# Designing a nanobody against UPF0102 protein VIBNI_A0216

The target is UPF0102 protein VIBNI_A0216, from Gammaproteobacteria.

Target sequence: MKLFNRRALGEKYEALASKHLIGKGLSLIESNFNTKVGELDLIMSEQNTLVFVEVKYRKQSQFGHAAEMVTPAKQKKIVKTAMLWLRKNNLSPYNTDFRFDVVAIHDNGRDIEWIKNAITQG

Starting nanobody, numbered sequentially along the chain: QVQLQESGGGLVQAGGSLRLSCAVSGSSVSILRMGWYRQAPGKQREFVASIDTGGETYYRDSVKGRFTISRDNAKNTVYLQMNSLKPEDTAVYYCNAEDSSVPGLVLPKQYWGQGTQVTVSS

All structures and binding outcomes here are computed predictions, not measurements.

1. The first variant makes E56F, Y58P and V106Q in the starting nanobody, our initial template, and the modelled interaction gets much weaker. Originally, Glu56 in CDR2 forms a salt bridge with target Lys19, Tyr58 lies against the same helix, and Val106 in CDR3 meets target Trp85, Asn89 and Leu91. The variant has no reliable placement, so no single substitution can be blamed.

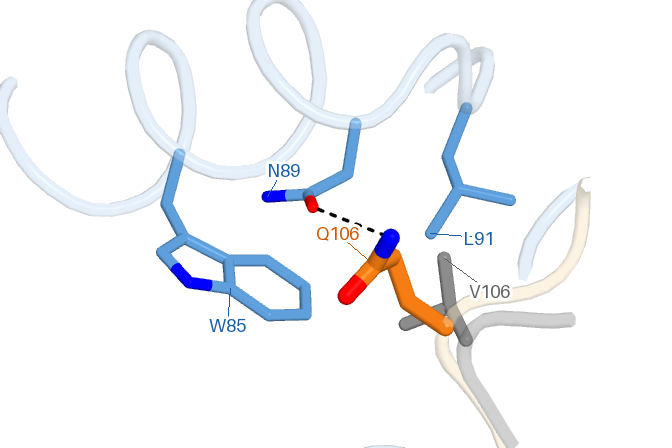
V106Q beside target Trp85, Asn89 and Leu91, with the old side chain gray, the new one orange and target residues blue. Only one of the repeated predictions is pictured each time, with dashes for its possible hydrogen bonds; a bond that most other predictions lack is treated as absent in the text.

2. L107I, in CDR3, is expected to enhance affinity. Both leucine and isoleucine rest against target Asn48 and Leu50, so the contacts alone do not explain the gain. Isoleucine is equally hydrophobic but branches closer to the backbone, which may suit this spot better. This variant becomes the template.

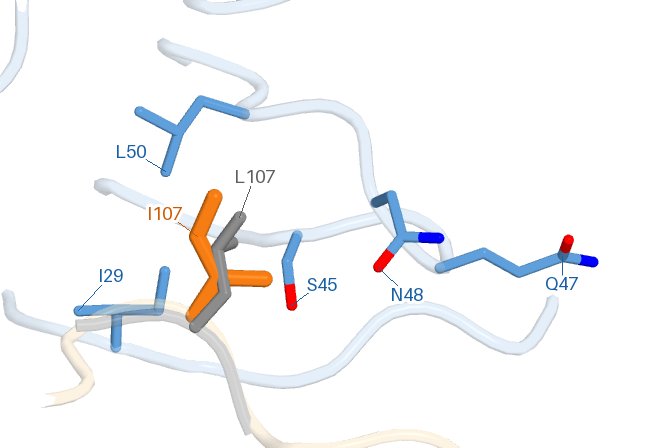
L107I with target Ile29, Ser45, Gln47, Asn48 and Leu50.

3. With Y58P alone, predicted affinity falls sharply. The tyrosine spans Lys19, Ile22 and Gly23 on the target helix, whereas proline reaches only Ile22, and the nanobody's Glu56 loses its salt bridge too. Proline probably covers too little of the helix and may distort the CDR2 backbone. Tyr58 stays.

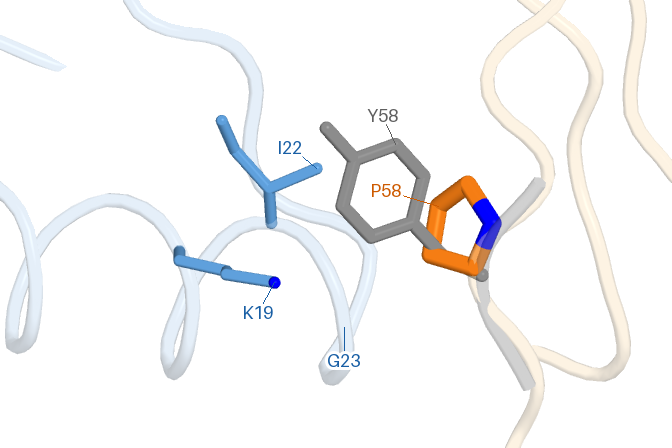
Y58P beside target Lys19, Ile22 and Gly23.

4. Combining R33K, Y58L and I107R makes the modelled interaction far weaker. In the template, Arg33 of CDR1 only grazes target Ile22 and Gly25 through Ser27. The variant cannot be positioned with confidence. Losing the ring at 58 or putting a charge near target Leu50 could each be costly, but their effects are inseparable here.

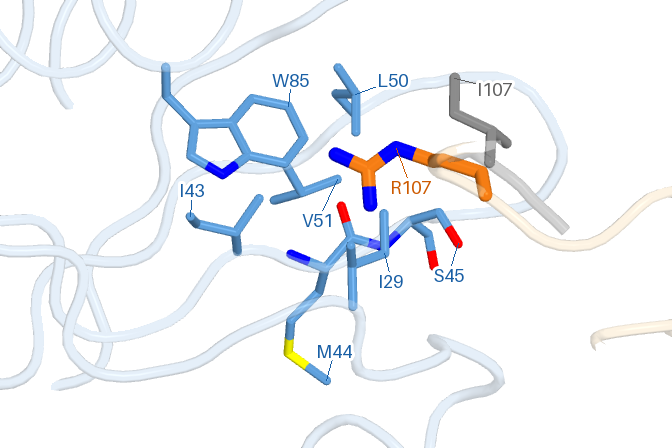
I107R laid onto the earlier design's pose, with nearby target residues including Ile29, Leu50 and Trp85.

5. E98S, in CDR3, is expected to reduce affinity greatly. Glu98 hydrogen-bonds to Ser27 on a target strand, and with serine no dependable complex emerges. Serine can form hydrogen bonds too, but it is shorter and uncharged, so it may be unable to take over this one.

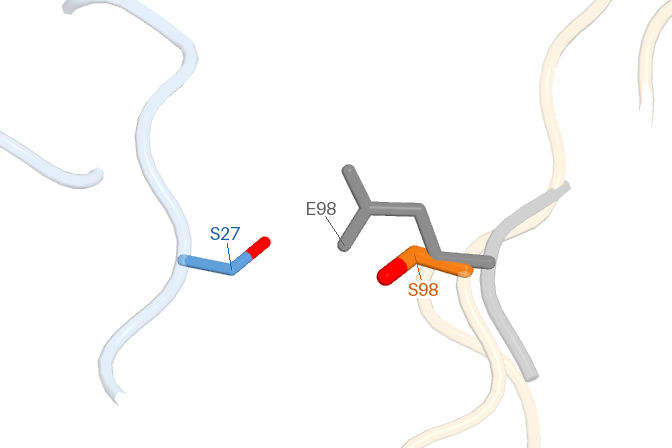
E98S next to target Ser27.

6. The modelled interaction gets much weaker with I107F. The template's isoleucine sits against target Asn48 and Leu50, while the variant finds no convincing binding position. Phenylalanine is also hydrophobic, which suggests that size and shape matter here, and that a broad, rigid ring is hard to accommodate.

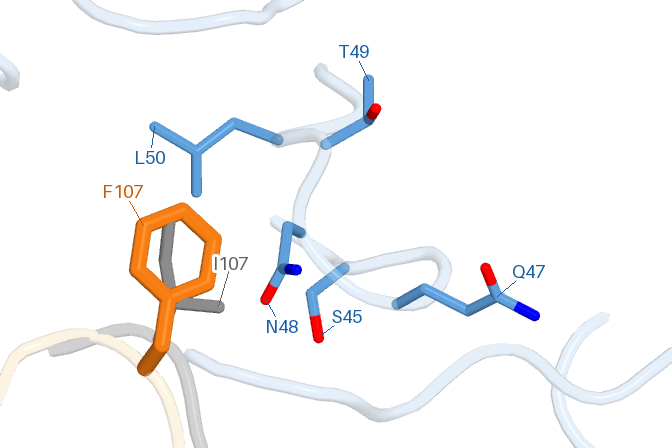
I107F with target Ser45, Gln47, Asn48, Thr49 and Leu50.

7. Together, R33K, L105R and V106P make the modelled interaction stronger. Where Arg33 merely brushed the target, Lys33 hydrogen-bonds to Ser27 and the backbone of Leu26. Pro106 keeps valine's contacts with target Trp85 and Asn89 and adds Leu91, and its ring may stiffen CDR3. Neither residue at 105 engages the target consistently, and Glu56 loses its salt bridge to target Lys19. The credit cannot be divided, and all three substitutions enter the template.

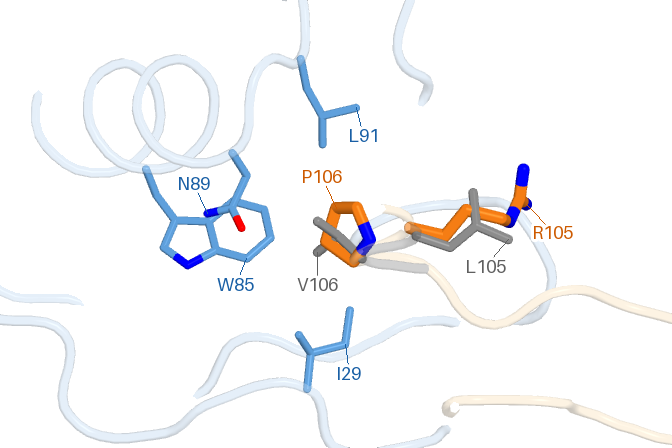
V106P and L105R with target Ile29, Trp85, Asn89 and Leu91.

8. P106D brings a large drop in predicted affinity. Proline nestles against target Trp85, Asn89 and Leu91, but the aspartate variant has no trustworthy placement. That patch is largely nonpolar, and a carboxylate would probably give up its surrounding water for little in return.

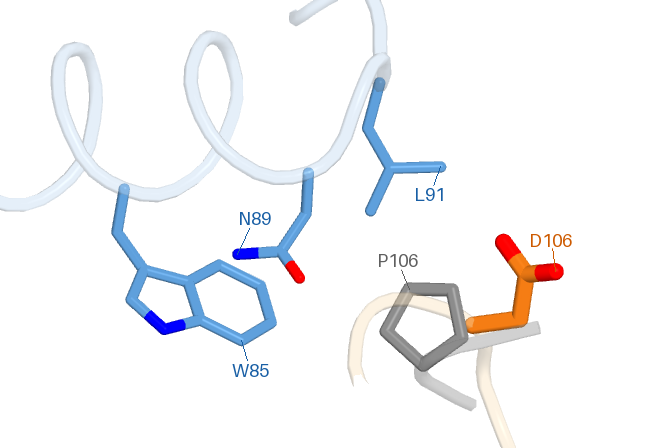
P106D laid onto the earlier design's pose, beside target Trp85, Asn89 and Leu91.

9. E98I leaves the modelled interaction far weaker, and the arrangement of the complex becomes uncertain. Isoleucine's side chain cannot accept the hydrogen bond that glutamate receives from target Ser27. Hydrophobic bulk appears to be no replacement for that polar contact.

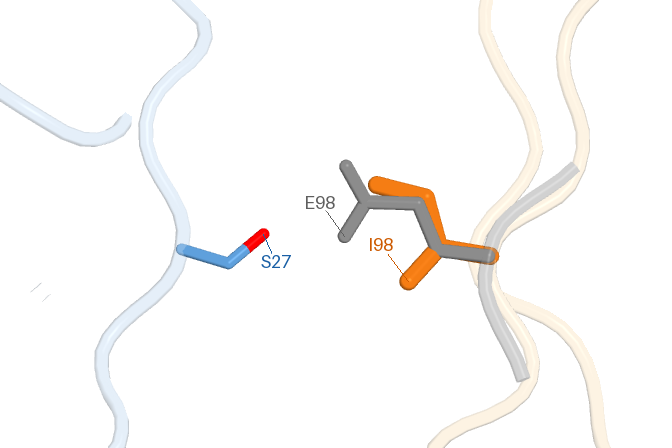
E98I laid onto the earlier design's pose, next to target Ser27.

10. I107K is expected to reduce affinity substantially. Isoleucine's fit against target Asn48 and Leu50 gives way to an unresolved binding mode. Lysine puts a flexible, charged chain where a compact hydrocarbon sat, probably a poor match for the target leucine.

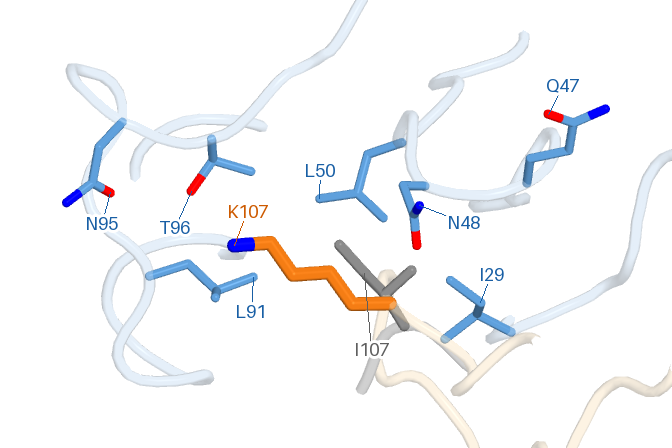
I107K laid onto the earlier design's pose, with target residues including Asn48, Leu50 and Leu91.

11. With E98Q, the modelled interaction again gets much weaker. Glutamine has glutamate's length and could in principle hydrogen-bond to target Ser27, yet the variant does not settle reliably on the target. Taken with serine and isoleucine, this suggests that the charged carboxylate itself matters. Glu98 remains.

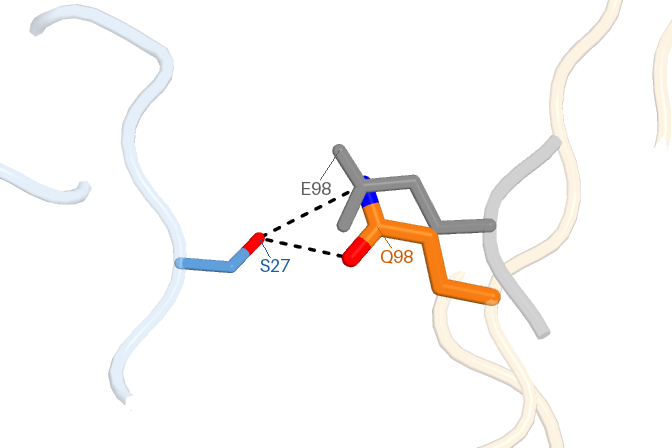
E98Q next to target Ser27.

12. P108F, in CDR3, lowers predicted affinity. Proline only skims target Ile29, Ser45 and Asn48, while phenylalanine presses against Ser27 and Ile29, so the closer contact does not explain the loss. Proline may help shape the loop, or the aromatic ring may crowd the polar groups around target Ser27. The template keeps Pro108.

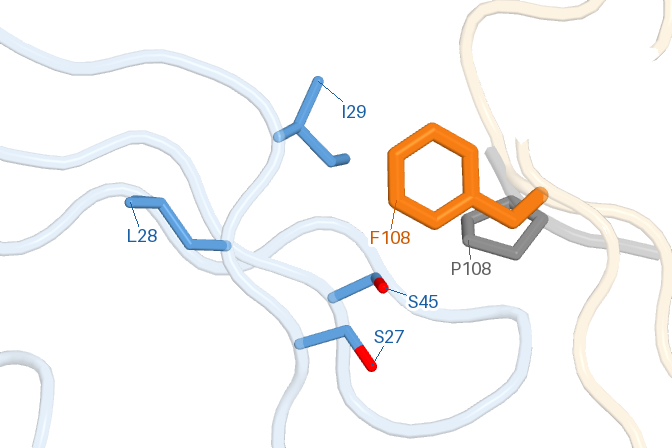
P108F with target Ser27, Leu28, Ile29 and Ser45.

13. K33I is expected to reduce affinity by a wide margin, and the variant's position on the target is unclear. Lysine's long chain carries an amino group to target Ser27 and the Leu26 backbone. Isoleucine has neither that reach nor a side-chain hydrogen-bond donor, which probably accounts for the loss.

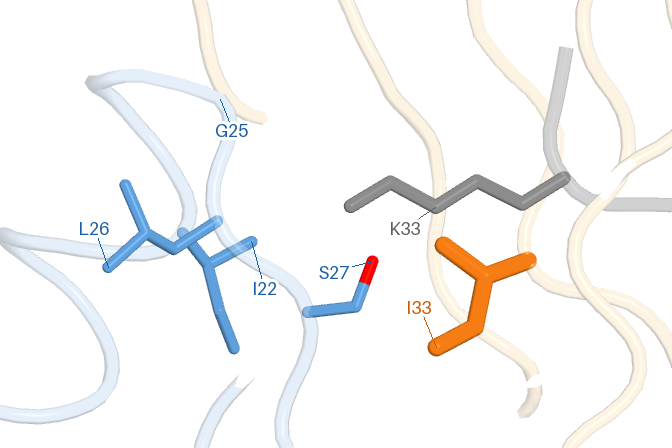
K33I with target Ile22, Gly25, Leu26 and Ser27.

14. P106V, I107F and Q110H together make the modelled interaction much weaker. Valine keeps proline's partners, and Phe107 adds target Ser45 and Thr49 to Asn48 and Leu50, but His110 lacks glutamine's steady contact with target Gln47. Elsewhere, Glu56 regains its salt bridge to target Lys19, which Tyr58 also touches again. However, Lys33 loses its hydrogen bonds, as does framework Tyr37 its bond to the target's Gly25 backbone. The phenylalanine, unfavorable alone in variant 6, may shift the nanobody, though it is not isolated here.

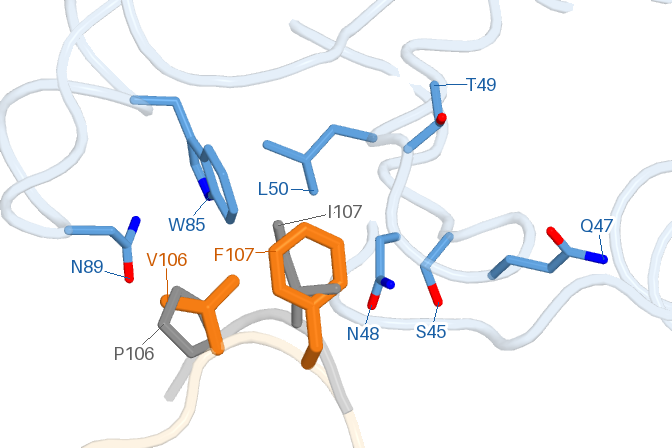
I107F and P106V with target residues including Asn48, Leu50, Trp85 and Asn89.

15. Predicted affinity falls steeply with K33T, E56Q and P106A, and no well-defined complex results. Threonine is probably too short for lysine's hydrogen bonds, and alanine offers less surface than proline to target Trp85, Asn89 and Leu91. Glu56 was only lightly touching target Lys19. The individual effects are unknown, and the template is unchanged.

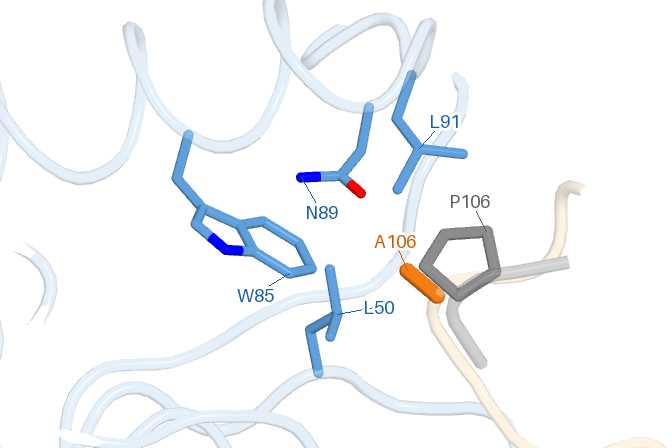
P106A laid onto the earlier design's pose, with target Leu50, Trp85, Asn89 and Leu91.

The best design overall is variant 7, carrying R33K, L105R, V106P and L107I. Its modelled interaction is much stronger than the starting nanobody's, although confidence in the predicted interface is moderate.

Final sequence: QVQLQESGGGLVQAGGSLRLSCAVSGSSVSILKMGWYRQAPGKQREFVASIDTGGETYYRDSVKGRFTISRDNAKNTVYLQMNSLKPEDTAVYYCNAEDSSVPGRPIPKQYWGQGTQVTVSS

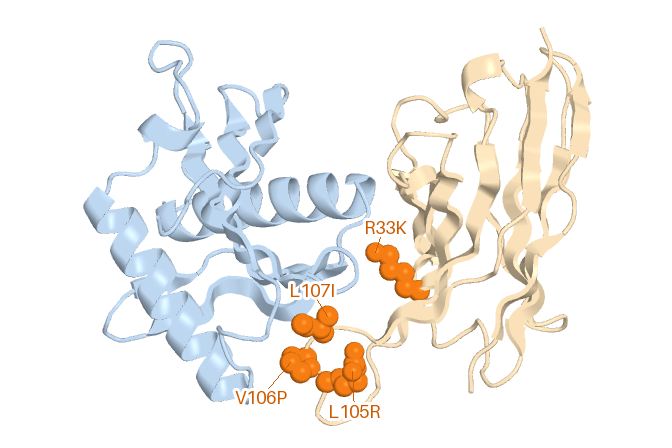
The final complex, with the target pale blue, the nanobody pale orange and side chains that differ from the start as orange spheres.

Against this target, the predictions favor polar partners for Ser27 and the nearby backbone: a long hydrogen-bond donor at nanobody position 33, ideally lysine, and glutamate at 98. In CDR3 they favor compact nonpolar side chains, with isoleucine at 107 against target Asn48 and Leu50, and proline at 106 against target Trp85, Asn89 and Leu91. Tyrosine at 58 covers target Ile22 and Gly23, while the salt bridge from Glu56 appears dispensable.

The framework supplies contacts that were never varied directly. Tyr37 hydrogen-bonds to the target's Gly25 backbone, Phe47 lies over target Gly23 through Gly25, Asp61 pairs with target Lys24, and Trp112 joins CDR3's Gln110 against target Gln47.

The predictions disfavor charges at 106 or 107, phenylalanine at 107 or 108, proline at 58, isoleucine at 33, and even a conservative replacement of Glu98. Added contacts seem worth little if the hydrogen bonds to target Gly25, Leu26 and Ser27 are lost along the way.